# Side-chain changes in a minibinder against a DUF2314 domain-containing protein

The site on this bacterial DUF2314 domain-containing protein posed a problem of mixed chemistry. Its strands, loops and helices placed aliphatic, sulfur-containing and aromatic side chains beside carboxylates and backbone polar groups. A binder had to cover the nonpolar surface while leaving the polar groups either paired or in water. All structures and binding effects described here were predicted by computation, and none was measured.

Target sequence: MSWDVLLIRTKTNREAMDEIKSENIILFSQAEIAREIGKIATELGAVCDCQDLSWQNLDSDSWSIEFNVGKNAETESVMLHIRGSEPKEVLTLLPVDLNAWLIDCSTGEFIRPGEPTSFERWRAYRDQILGRNEM

Starting binder, a helical design of 92 residues: MSEREKLKAYINKILKFLLYYLKRQGRTKLYNDLKDILDKHPDLNEYTSDQFKELITIVYKSGGHSVAVVVFYFALMYDPDFDKKFIKRIAS

Each variant was compared with the template, meaning the best design at that point.

## 1. Y20W

The predicted effect of Y20W was to raise affinity. In binder helix 1, Tyr20 had only grazed target Ile20, Ile25 and Glu76, whereas tryptophan lay against target Ile8, Ile20 and Ile25. The larger indole probably covered this aliphatic patch more fully than the phenol had. Binder Val70 also gained contact with target Ser106, and the variant became the template.

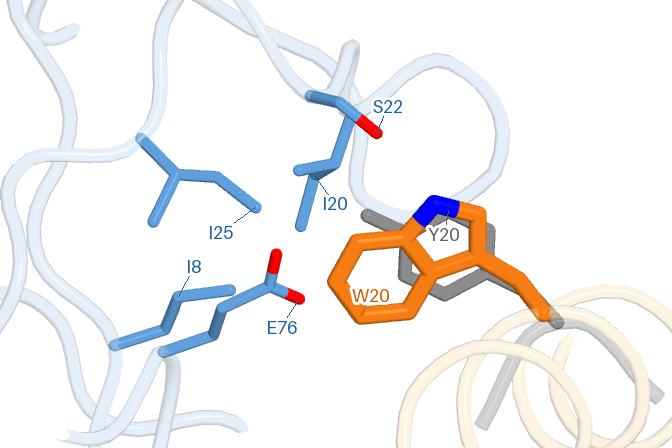
Y20W, with the old side chain in gray, the new one in orange, and target Ile8, Ile20, Ser22, Ile25 and Glu76 in blue. In every panel, a dashed line is a polar contact in that particular model; the text goes by what most predictions agree on, which may be fewer bonds.

## 2. V67L

As for V67L, the change left computed affinity about as it was. Valine and leucine alike made only marginal contact from binder helix 4 to target Cys105, so the extra carbon apparently found little to bury. Binder His65 lost its hydrogen bond to the backbone of target Ser2. Val67 was retained.

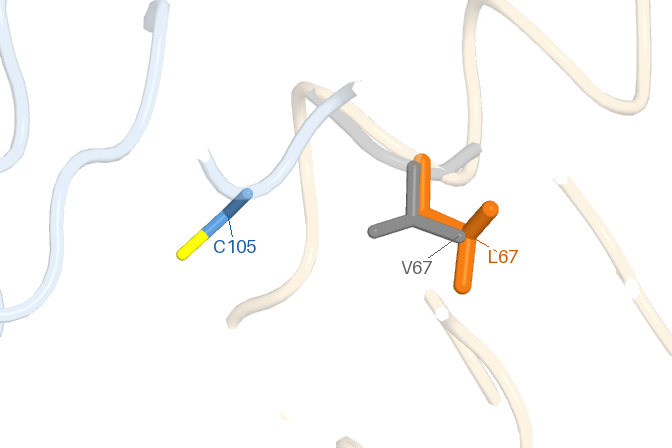
V67L beside target Cys105.

## 3. S66R

With S66R built in, the binder was predicted to be a far looser partner. Ser66, in binder helix 4, had nestled against target Asp4, Cys105 and Ser106. Its backbone had hydrogen-bonded to target Asp4 and Trp122, and its hydroxyl to the Asp4 backbone. The arginine variant could not be placed reliably on the target, so its contacts were unknown, but a long, charged side chain plausibly had no room here. The template stood.

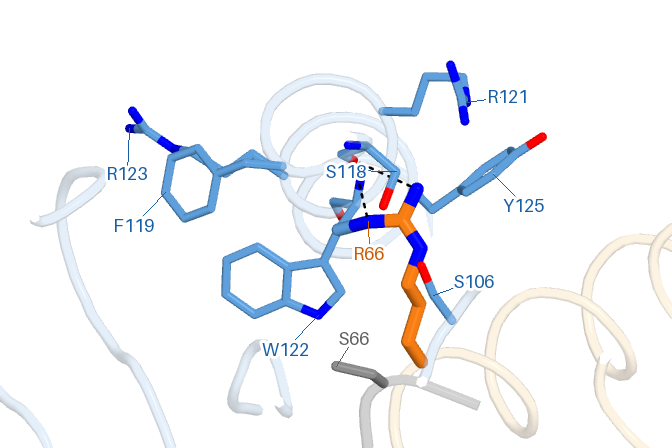
S66R with nearby target residues, including Ser106, Arg121, Trp122 and Tyr125.

## 4. Y21F and F72I

Together, Y21F and F72I kept modelled affinity essentially unchanged. Phe21 in binder helix 1 met target Leu6 and Met79 as tyrosine had, and Ile72 in helix 4 preserved the contact with target Ile129. Those partners were all nonpolar, which suggested that neither the hydroxyl at 21 nor the ring at 72 was essential, although offsetting effects remained possible. Neither change was kept.

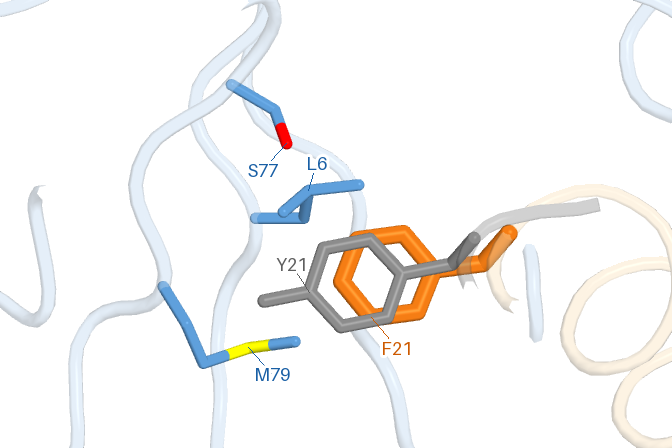
Y21F with target Leu6, Ser77 and Met79.

## 5. G64Y

In the case of G64Y, predicted affinity weakened greatly. Gly64, in a binder loop, had scarcely reached target Asp4. Tyrosine made contact with target Met79, but binder Trp20 lost target Ile8, and binder Glu3 lost a hydrogen bond to target Tyr125. The loop may have needed the small size or backbone freedom of glycine to seat the neighboring helices. Gly64 stayed.

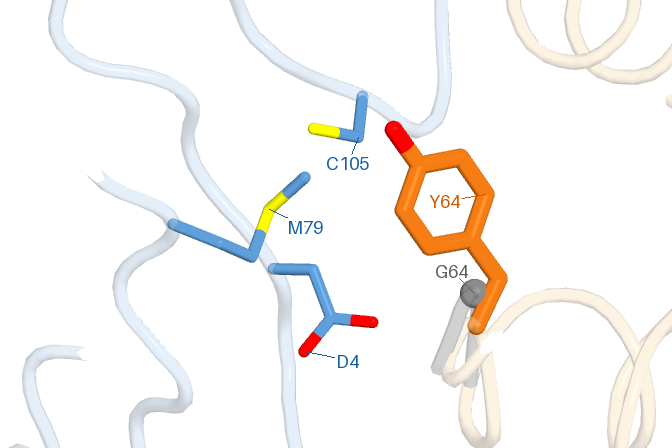
G64Y with target Asp4, Met79 and Cys105.

## 6. F72Y

Carrying F72Y, the binder was expected to hold the target far more loosely. Both rings touched target Ile129, so the local contact did not explain the loss. Farther away, binder Tyr10, Lys13 and Ile14 lost contact with target Thr107, Gly108 and Cys105, respectively. The added hydroxyl may have been hard to accommodate and shifted the binder. The change was dropped.

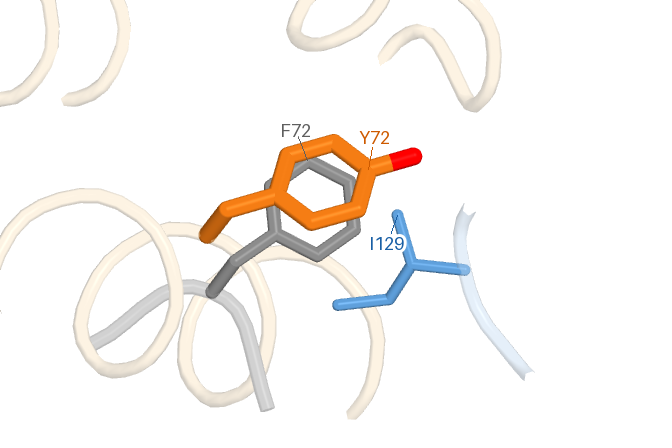
F72Y beside target Ile129.

## 7. H65Y and F72T

The joint effect of H65Y and F72T, both in binder helix 4, was to raise computed affinity. Tyr65 gave up the hydrogen bonds that histidine had made to target Ser2, kept the backbone hydrogen bond to target Asp4, and rested against target Met1, Asp4 and His81. Binder Ser66 gained a backbone-to-backbone hydrogen bond with target Ser2, while Thr72 still touched target Ile129.

Broader ring contact at 65 was a plausible cause, but neither change was tested alone. Both joined Y20W in the template.

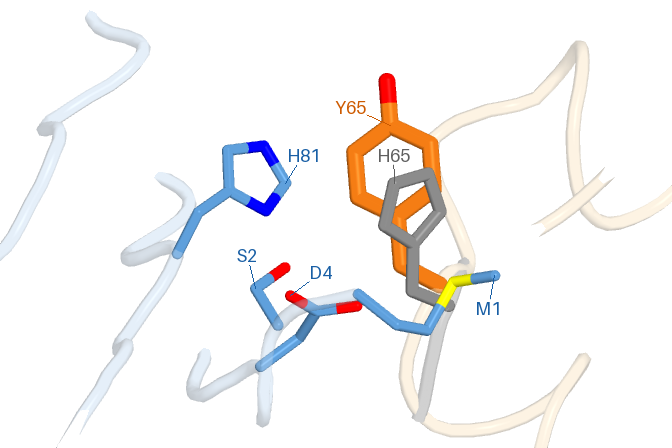
H65Y with target Met1, Ser2, Asp4 and His81.

## 8. A91F

For A91F, predicted affinity remained about the same. Ala91, near the end of binder helix 5, had only brushed target Met1, while phenylalanine reached both Met1 and Ile129. Elsewhere, binder Tyr60 lost target Met1, and binder Ser66 lost its backbone hydrogen bond to target Ser2. The added nonpolar contact may therefore have merely replaced existing interactions. Ala91 was retained.

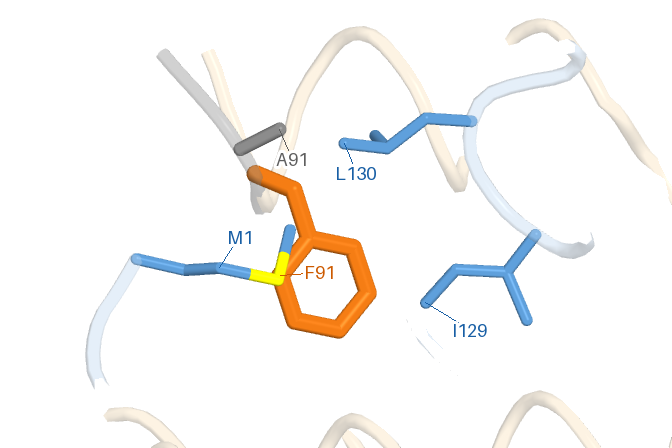
A91F with target Met1, Ile129 and Leu130.

## 9. V69A

Once V69A was introduced, the binder was modelled as a looser partner. Val69, in binder helix 4, had sat among target Met1, Trp122, Tyr125 and Arg126, of which alanine reached only Met1. Binder Ser66 also lost its backbone hydrogen bond to target Trp122. Removing the methyl branches probably left a gap against the aromatic face of the target helix. The template kept valine.

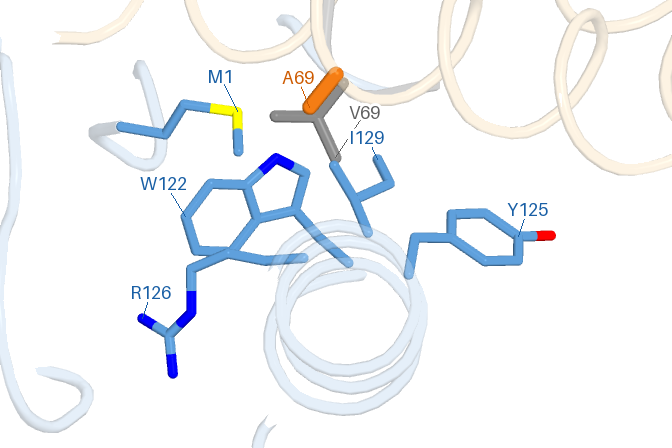
V69A with target Met1, Trp122, Tyr125, Arg126 and Ile129.

## 10. Y73N

What Y73N did was to lower predicted affinity. From binder helix 4, Tyr73 had spanned target Tyr125 and Gln128, but asparagine touched only Tyr125. Binder Tyr65 also lost its hold on target Asp4. A short polar amide was presumably a poor substitute for a broad ring along this helix, and the change was not carried forward.

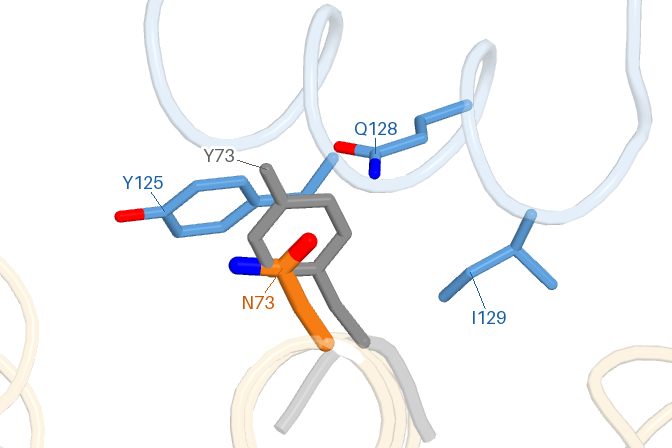
Y73N with target Tyr125, Gln128 and Ile129.

## 11. S66Y

As for S66Y, computed affinity fell sharply. In this template, binder Ser66 had hydrogen-bonded to target Ser2, Asp4 and Trp122. Tyrosine pressed against target Asp4, Cys105, Ser106 and Trp122 but made none of those bonds, and binder Tyr65 lost its backbone bond to Asp4. Together with S66R, this suggested that bulk here prevented the close approach needed for hydrogen bonding. Ser66 stayed.

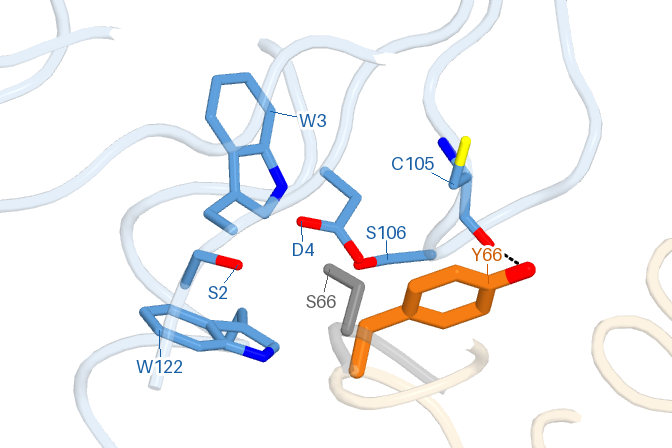
S66Y with target Ser2, Trp3, Asp4, Cys105, Ser106 and Trp122.

## 12. V69L

With V69L in place, the target was predicted to find the binder a looser partner. Leucine kept all the target neighbors of valine and added Ile129. However, binder Ser66 lost its backbone hydrogen bond to target Trp122, and binder Tyr65 no longer lay against target Asp4, both as in V69A. Since a smaller and a larger side chain each fared worse, valine seemed to set a suitable spacing, and it was retained.

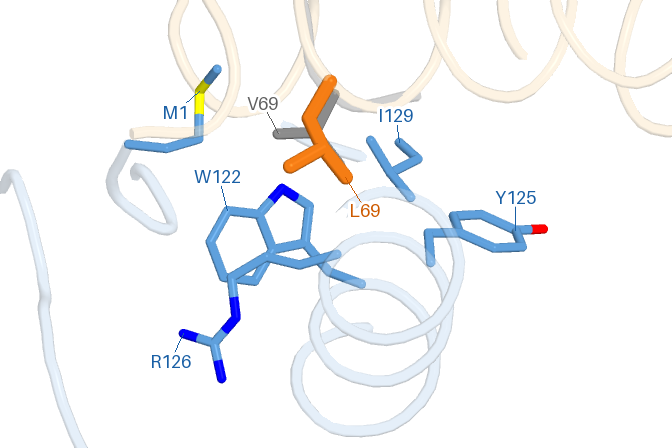
V69L with target Met1, Trp122, Tyr125, Arg126 and Ile129.

## 13. L7E

The change L7E kept modelled affinity roughly level. Leu7, early in binder helix 1, had leaned on target Tyr125, whereas glutamate only skirted target Arg121 and Tyr125 and formed no salt bridge. Binder Val70 gained contact with Tyr125, which may have compensated. The template was left as it was.

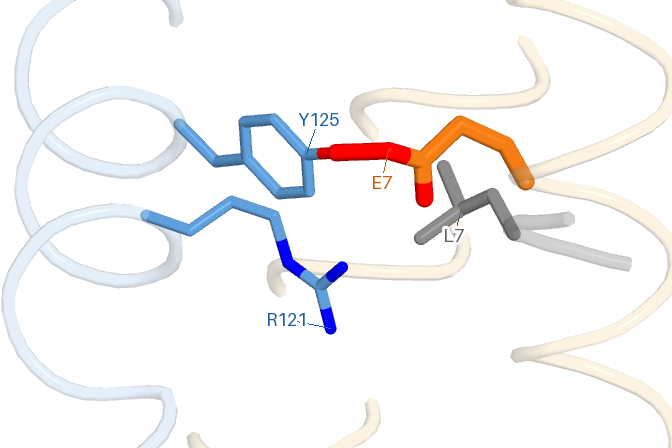
L7E with target Arg121 and Tyr125.

## 14. I14A

In the case of I14A, predicted affinity improved greatly. Ile14, in binder helix 1, had contacted target Cys105 and Gly108, and alanine instead met Ser106 and Thr107 in the target loop. Binder Tyr10 gained contact with target Glu109, and binder Lys16 formed a salt bridge with target Asp18. The branched isoleucine had probably propped the helix away from the loop, while a methyl group let it settle. The variant became the template.

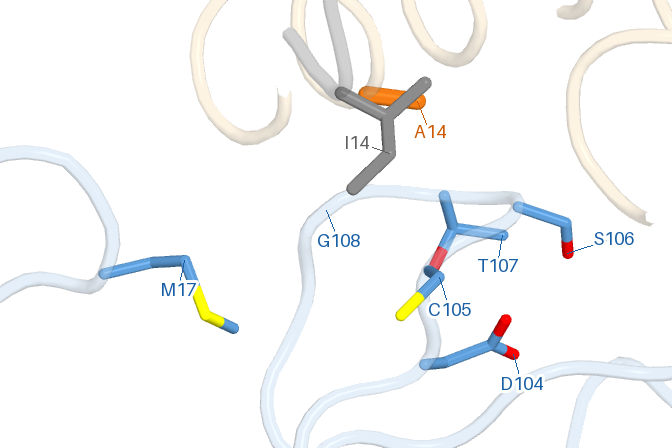
I14A with target Met17 and the segment from Asp104 to Gly108.

## 15. Y10N and F17S

Given both Y10N and F17S, the binder was expected to be about as tight a partner as before. In binder helix 1, Asn10 kept target Thr107 but lost Glu109, and Ser17 touched target Met17 where phenylalanine had covered Leu6 and Ile103. Binder Trp20 gained contact with target Leu6 and Met17, perhaps making up for some of the lost aromatic surface. Neither change was adopted.

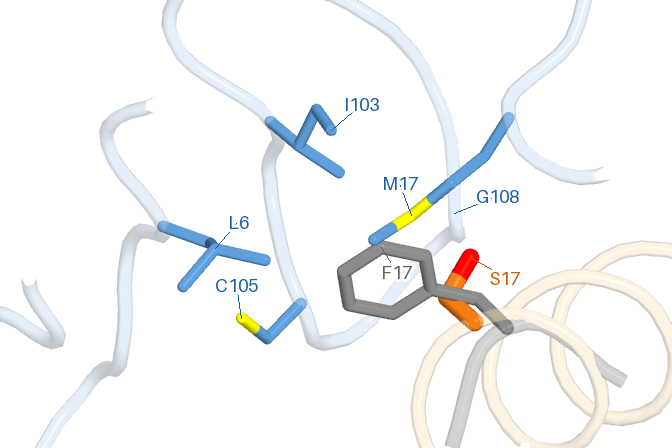
F17S with target Leu6, Met17, Ile103, Cys105 and Gly108.

## 16. Y21M and K88Y

The combined effect of Y21M and K88Y was to lower computed affinity. Binder Met21 kept target Met79 but lost Leu6, which both tyrosine and phenylalanine had reached. In binder helix 5, Tyr88 kept target Leu130 and added Met1 and Ile129, but forfeited the salt bridge from lysine to target Glu134. The missing ring, the missing charge or both could have been responsible. Both changes were discarded.

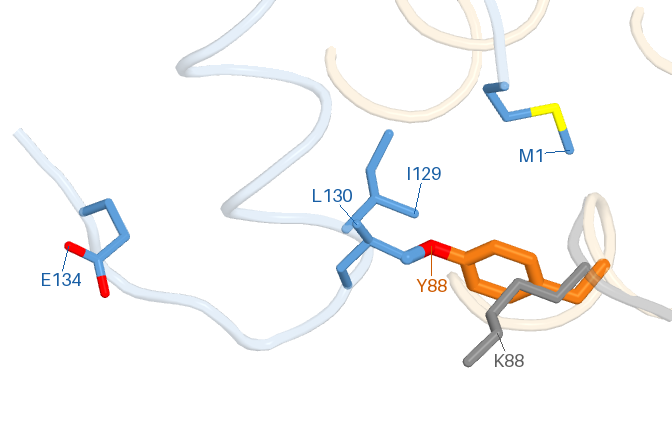
K88Y with target Met1, Ile129, Leu130 and Glu134.

## The final design and the preferences of the site

The best design was variant 14, which carried I14A, Y20W, H65Y and F72T. It was predicted to bind far better than the starting binder, and its interface was modelled with confidence.

Final sequence: MSEREKLKAYINKALKFLLWYLKRQGRTKLYNDLKDILDKHPDLNEYTSDQFKELITIVYKSGGYSVAVVVTYFALMYDPDFDKKFIKRIAS

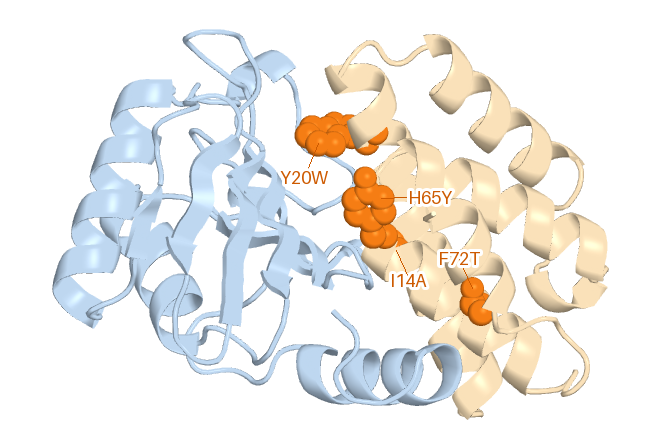
The whole final complex, with the target in pale blue, the binder in pale orange and the side chains that differ from the start as orange spheres.

The predictions favored an interface carried mainly by binder helices 1 and 4. On helix 1, they favored a small alanine at 14 against the target loop and a large tryptophan at 20 over the target isoleucines. Either tyrosine or phenylalanine at 21 covered target Leu6 and Met79. Binder Lys13, Lys16, Arg24 and Lys88 paired with target Glu109, Asp18, Glu76 and Glu134, respectively, although no variant isolated those salt bridges.

On helix 4, the predictions favored serine at 66 for close hydrogen bonding, valine at 69 for its fit against target Trp122 and Tyr125, and tyrosine at 73 along the same target helix. Tyr65 and Thr72 were favored as a pair. Binder positions 7, 67 and 91, and 10 and 17 together, tolerated the changes tried.

The predictions disfavored bulky residues at 64 and 66, a smaller or larger side chain at 69, tyrosine at 72, a short amide at 73, and the joint loss of the ring at 21 and the charge at 88. Overall, they favored side chains sized to cover nonpolar patches without disturbing the hydrogen bonds around target Asp4 and Trp122.